Scientist: The target is bacterial uL18, a protein of the large ribosomal subunit, and the binder is an 89-residue minibinder.

Target sequence: MDKNKKLQSKRLRRRRHVRNKLRGSADQPRLCIQRTLKHFACQVVDDQAGKTLLSASTRDKTVRDQVKAGGNCDAAALVGKLVAEKAAEAGVKTVKLDRGHNKYHGRVKAFADAAREAGLQF

Starting binder: SLLRRIRRIRRKIRRTARYYRRRVRRVRDERKREELRGEVEDVLEMALEEIDKIYDLAPRDPAQARRMLEELEEYVEDNAEKLERRLNQ

A model of the two together, with the target as the first chain:
């Protein structure tokens, strides 16, 4: 019996990696995110067509003009609102949220809550 | 040494997180408490990921590691100030 928690962590990481490769489609594209010390970014991806449909980030001029810093929950919420608005304009109603290895709290939760409040379903 | 400084800062990050976790547990409003708990954990996770990157980089590029460490310390301080303001409301 394998009692090495380090080996169990590798197995869980591999399973999570395979799941994160699950495809989004035009009907339910994949909403993925990245966070760093200074920024939060997201993309809505149609994996079947191999293209990014929409994106929003704290690096965008629209966001930079409204916030002083991109590394906090207020900035993440604004990105969530913006991507949901772009999605509505593009006819994208429902997505699959791909958090990768990010946990659902802090900036990720603020982003998701704002996107849902703006009408994006996931 | 730089590596010793990095290890000391990692310990300080963990101590600061424990301090704020304790303060957040005493917030009466459940919604505010959960929001603040999530913010503390988000900041801690980001800071620990970054300090580990800095530790790994330091032997090969100490000048860049020092710049990254300064950015990390600013990030932690800025978020601590925001948490203090919300905890004192």
């Amino acid at each position: 019996m394998d009692k090495n928690k380090k080996l169990q962590s590798k197995r869980l990481r591999r399973r999570r990696h395979v799941r994160n490769k699950l495809r989004g489609s035009a009907d339910q594209p994949r909403l993925c995110i990245q966070r760093t010390l200074k920024h939060f970014a997201c993309q809505v991806v149609d994996d079947q067509a191999g293209k990014t449909l929409l994106s929003a980030s704290t690096r965008d001029k629209t966001v930079r003009d409204q916030v002083k810093a991109g590394g906090n929950c207020d900035a993440a919420a604004l990105v969530g609102k913006l991507v949901a608005e772009k999605a509505a304009e593009a006819g994208v109603k429902t997505v699959k949220l791909d958090r990768g290895h990010n946990k659902y709290h802090g900036r990720v939760k603020a982003f998701a809550d704002a996107a849902r409040e703006a009408g994006l379903q996931f | 040494s730089l590596l010793r400084r990095i290890r000391r800062i990692r310990r300080k990050i963990r101590r600061t997180a424990r301090y704020y976790r304790r303060r957040v547990r005493r917030v009466r409003d459940e919604r505010k408490r959960e929001e603040l708990r999530g913010e503390v954990e988000d900041v801690l996770e980001m800071a620990l990921e970054e300090i580990d990157k800095i530790y790994d980089l330091a032997p090969r590029d100490p000048a860049q590691a020092r710049r990254m460490l300064e950015e990390l310390e600013e990030y932690v301080e800025d978020n601590a100030e925001k948490l203090e303001r919300r905890l004192n409301q």

What is the site like?

Colleague: It is largely basic, with an exposed leucine, L37, on a loop. The binder's second helix meets target R35, L37, C73 and the stretch from K103 to R107, while its third helix meets L37 and K38. All structures and outcomes here are computed, without experimental support. Each design is built on and compared with the best so far, the template.

Scientist: Binder E39 rests against target C73, while D42 forms salt bridges with target R35 and R107, touches G106 and hydrogen-bonds to the R107 backbone. Is E39S/D42S predicted to be weaker or stronger?

Colleague: Much weaker, with no reliable binding arrangement predicted. Losing the salt bridges is a plausible cause, but this design cannot separate the two substitutions.

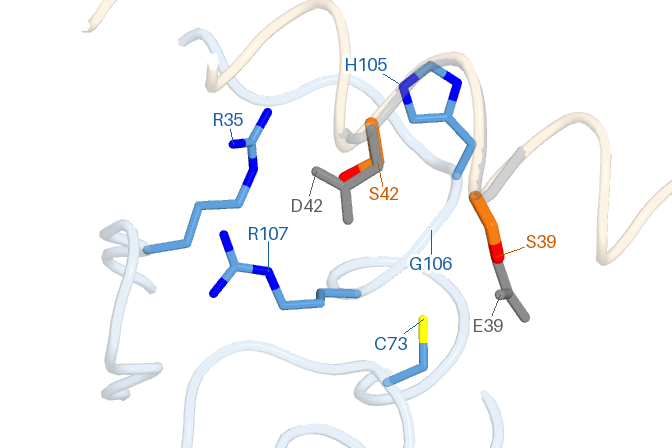
E39S/D42S overlaid on the template's pose near target R35, C73 and R107, with old side chains gray, new ones orange and target residues blue. Here and below, any dashes link polar atoms that lie close in one sampled model; the discussion ignores those that don't recur across predictions.

Scientist: Binder E50, on the second helix, lies against target L37. How does predicted affinity change with E50F?

Colleague: It rises, and this becomes the template. F50 keeps the contact, and a nonpolar ring probably suits leucine better than a carboxylate does. Binder D78 also gains a hydrogen bond to target N72.

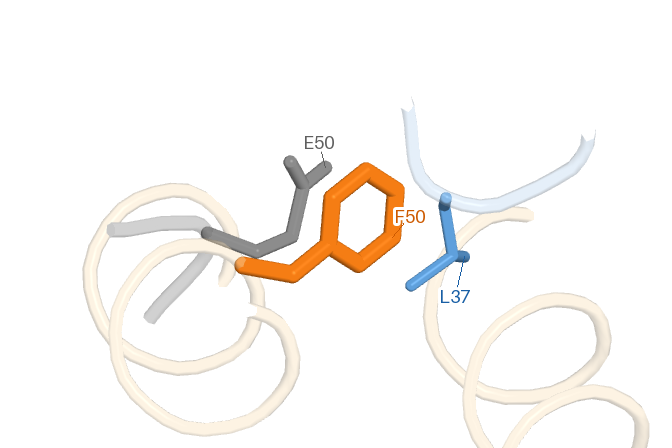
E50F beside target L37.

Scientist: Binder R86, on the third helix, has no consistent target contact. What affinity change is expected for R86K?

Colleague: A large increase, so R86K is carried forward. The lysine only grazes target C73, which does not explain such a gain.

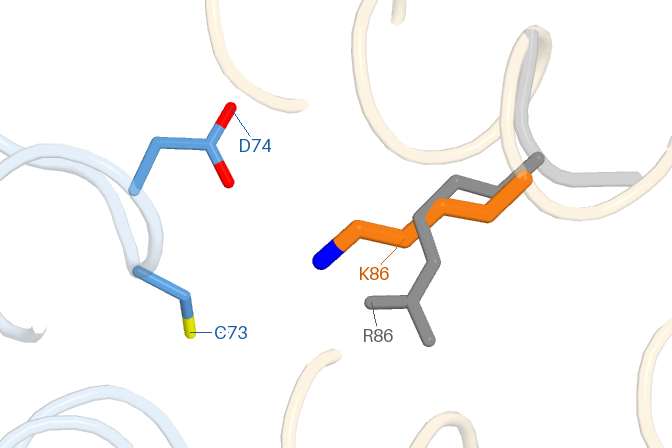
R86K with target C73 and D74.

Scientist: Binder M46, on the second helix, nestles against target R35, T36 and L37. Does M46L improve predicted binding?

Colleague: No, predicted binding is far worse, and the binder has no convincing placement. Branched leucine may be unable to fit where the longer, flexible methionine lies.

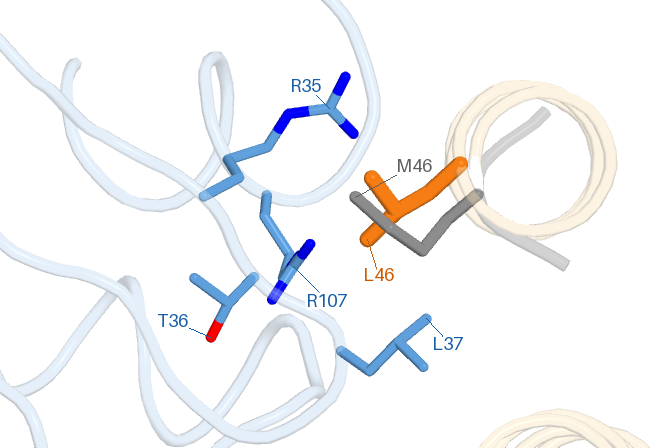
M46L with target R35, T36 and L37.

Scientist: Binder D42 bridges target R35 and R107. Is D42Y predicted to outperform the template?

Colleague: No, it underperforms badly, with no dependable complex modelled. Tyrosine removes the charge and adds bulk, both probably unwelcome beside these arginines.

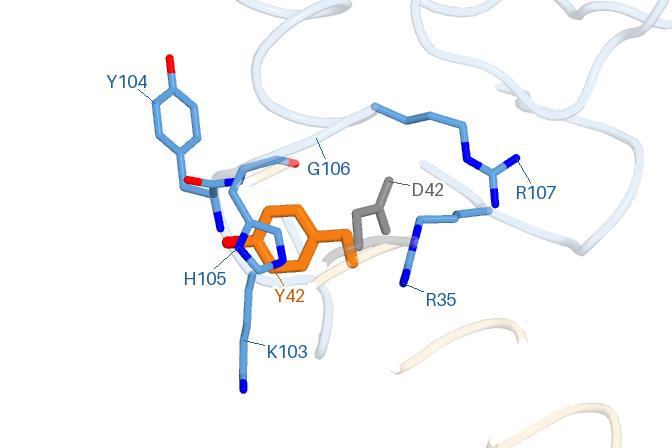
D42Y overlaid on the template's pose near target R35, G106 and R107.

Scientist: In this template, binder E45 lightly brushes target R35, K103 and H105. Weaker or stronger with E45P?

Colleague: Far weaker in the prediction, which yields no settled pose. Proline lacks the backbone hydrogen that a helix needs and may distort the second helix, though losing the acid could be enough by itself.

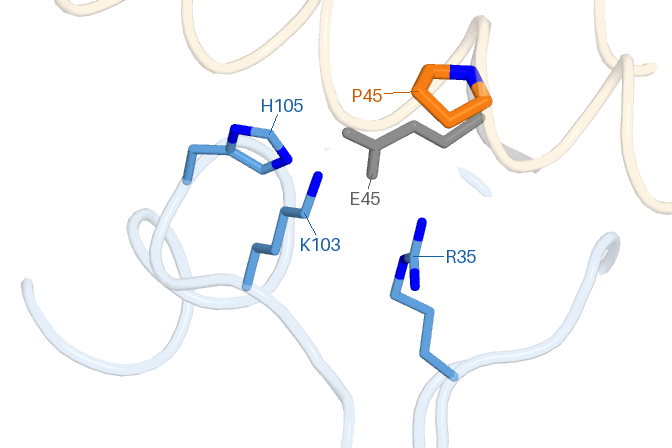
E45P overlaid on the template's pose near target R35, K103 and H105.

Scientist: Binder E71, on the third helix, leans on target K38. What happens to predicted affinity with E71L?

Colleague: It falls sharply, and the binder's position becomes uncertain. Leucine offers nonpolar contact, but the lysine probably favors a negative neighbor.

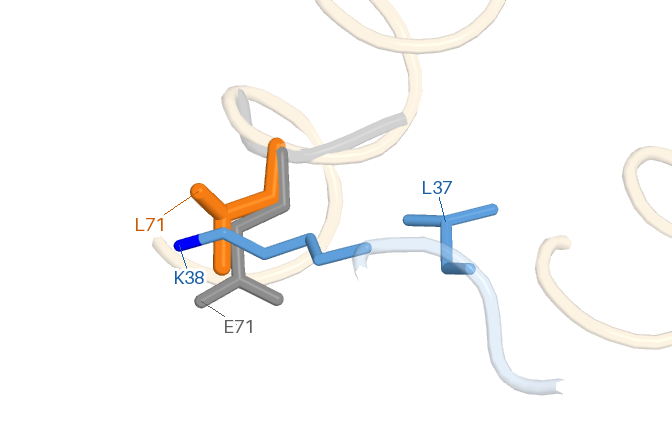
E71L overlaid on the template's pose near target L37 and K38.

Scientist: Binder E41, on the second helix, just reaches target H105. What is the expected affinity change for E41R?

Colleague: A decrease, although arginine makes fuller contact with H105. Adding positive charge near a basic surface may cost more than that contact returns.

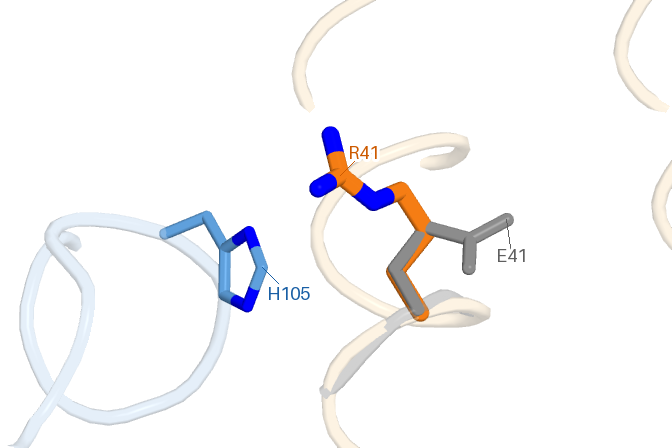
E41R beside target H105.

Scientist: Back to binder D42, the partner of target R35 and R107. Does D42R make the binder bind better?

Colleague: No, it is predicted to bind far worse, without a credible docked arrangement. An arginine facing two others presumably turns attraction into repulsion.

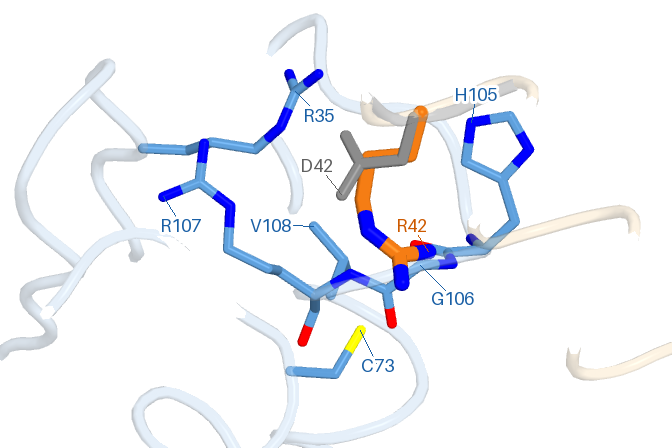
D42R overlaid on the template's pose near target R35, G106 and R107.

Scientist: Binder K82, on the third helix, contacts target N72 and forms a salt bridge with D74. Does K82Y outperform the template in modelled binding?

Colleague: No, it underperforms. Tyrosine touches both residues but trades the salt bridge for a hydrogen bond. Elsewhere, binder Y75 loses target G71, binder D78 loses target N72, and binder R85 comes close to the like-charged target K68. New salt bridges from binder E74 and K86 to target K38 and D74, respectively, apparently fail to compensate.

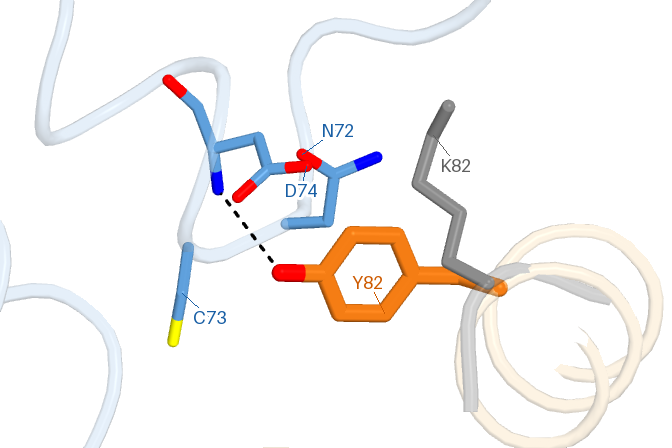
K82Y near target N72, C73 and D74, with the template overlaid on the new pose.

Scientist: Binder E39 sits against target C73. Is E39D predicted to be weaker or stronger?

Colleague: Neither, so the template stays. The shorter aspartate only skims target C73 and G106, suggesting that close contact with C73 is dispensable, at least while the acid remains.

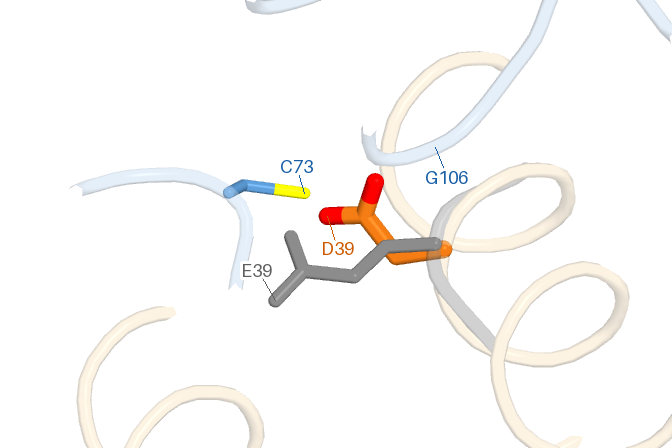
E39D with target C73 and G106.

Scientist: Binder Y75, on the third helix, lies across target L37 and G71. How does predicted affinity respond to Y75N?

Colleague: It holds about steady, and the template keeps tyrosine. Asparagine still touches L37 and hydrogen-bonds to the backbones of L37 and G71, which may offset losing the ring.

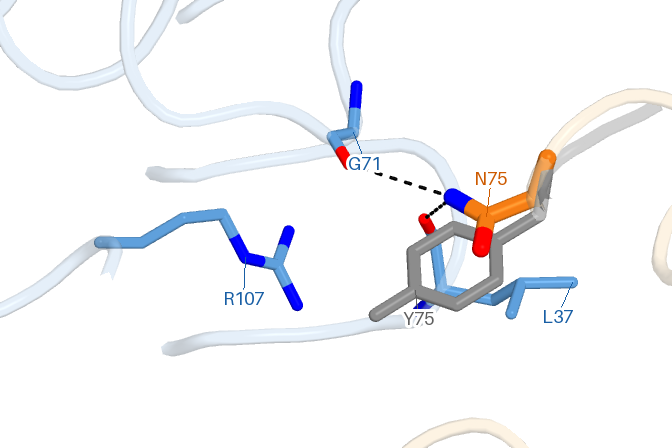
Y75N with target L37, G71 and R107.

Scientist: Binder D42 engages both target arginines and the R107 backbone. What affinity change is expected for D42E?

Colleague: A large decrease. Yet glutamate keeps the salt bridges and backbone hydrogen bond, while binder L72 gains contact with target L37 and binder Y75 loses target G71. These contacts hardly explain the drop, though the extra length may strain the fit.

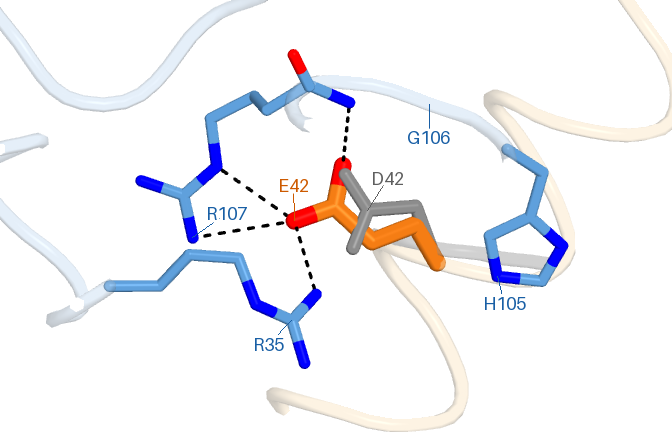
D42E with target R35, G106 and R107.

Scientist: Binder D78, on the third helix, hydrogen-bonds to target N72. Does D78N improve predicted binding?

Colleague: No, it makes it far worse. Despite its similar size, asparagine holds no lasting target contact. The charged aspartate is probably the better hydrogen-bond acceptor for N72.

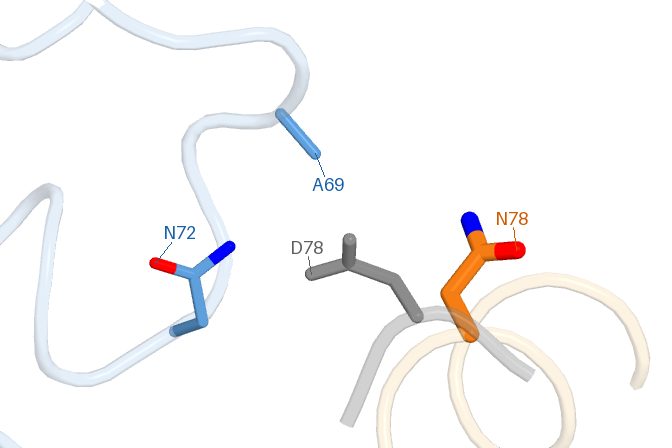
D78N with target A69 and N72.

Scientist: Take binder E39 again, against target C73. Is E39G predicted to outperform the template?

Colleague: No, it underperforms by a wide margin. Glycine loses C73 and makes only glancing contact with target G106. Unlike the tolerated aspartate, it removes the charge, and its flexibility may also loosen the helix.

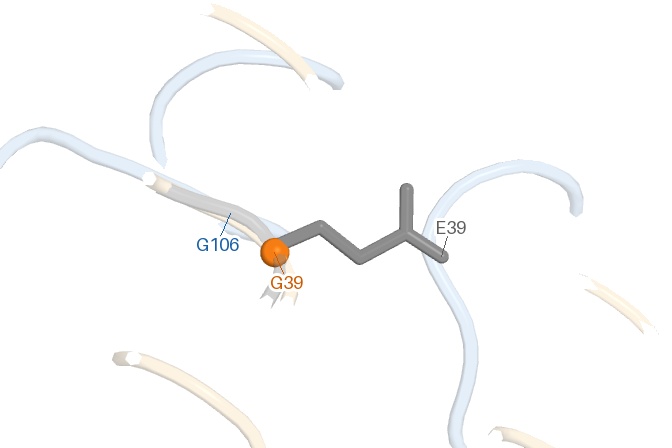
E39G near target G106, with the template overlaid on the new pose.

Scientist: Binder E45 has those light contacts with target R35, K103 and H105. Weaker or stronger with E45Q?

Colleague: Much weaker by prediction, with no trustworthy placement. Glutamine has nearly the same shape and suits a helix, so the negative charge probably matters here, which also fits the proline result.

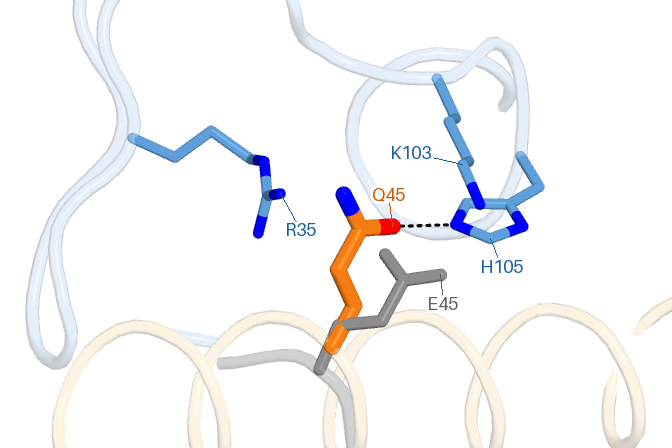
E45Q with target R35, K103 and H105.

Scientist: On the binder's second helix, E35 has no stable target contact and E41 grazes target H105. How does predicted affinity change with E35D/E41M?

Colleague: It rises, and both substitutions join the template. D35 forms a salt bridge with target K109, while M41 still only brushes H105. The new bridge may help, but neither substitution appears alone, so the credit cannot be assigned.

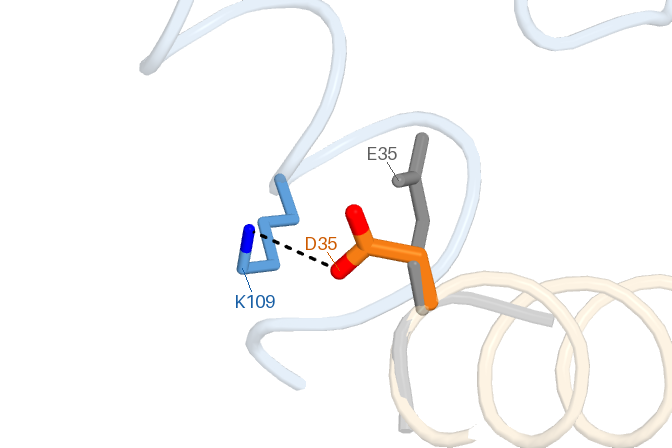
E35D beside target K109.

Scientist: Which design is best overall?

Colleague: The one carrying E35D/E41M/E50F/R86K. It is predicted to bind far better than the starting binder, and its interface is modelled with confidence.

Its sequence: SLLRRIRRIRRKIRRTARYYRRRVRRVRDERKREDLRGEVMDVLEMALEFIDKIYDLAPRDPAQARRMLEELEEYVEDNAEKLERKLNQ

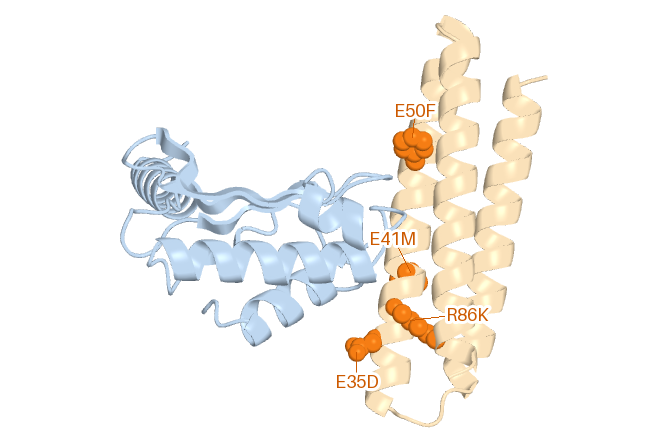
The whole complex, with the target pale blue, the binder pale orange and the E35D/E41M/E50F/R86K side chains as orange spheres.

Scientist: So what does this target want from a binder?

Colleague: The predictions favor precisely placed acids around a small nonpolar patch. On the binder's second helix, position 42 needs aspartate for target R35 and R107, and even glutamate is a poor replacement. Position 45 favors glutamate, which in the best design forms a salt bridge with target K103 and a hydrogen bond with H105. Position 39 accepts either acid. Methionine at 46 and phenylalanine at 50 cover target L37, and D35, reaching target K109, is favored together with M41.

On the third helix, the predictions favor E71 beside target K38, D78 at target N72 and K82 at target D74, with binder N79 hydrogen-bonding to the target's G71 backbone. Position 75 takes tyrosine or asparagine, and 86 prefers lysine to arginine for reasons the contacts leave unclear.

They argue against neutralizing the binder's acids at 42, 45, 71 or 78, and against arginine at 41 or 42, glycine at 39, proline at 45, leucine at 46 and tyrosine at 82. Substitutions that look conservative can carry large predicted costs here, so both the charge and the shape of a side chain deserve attention.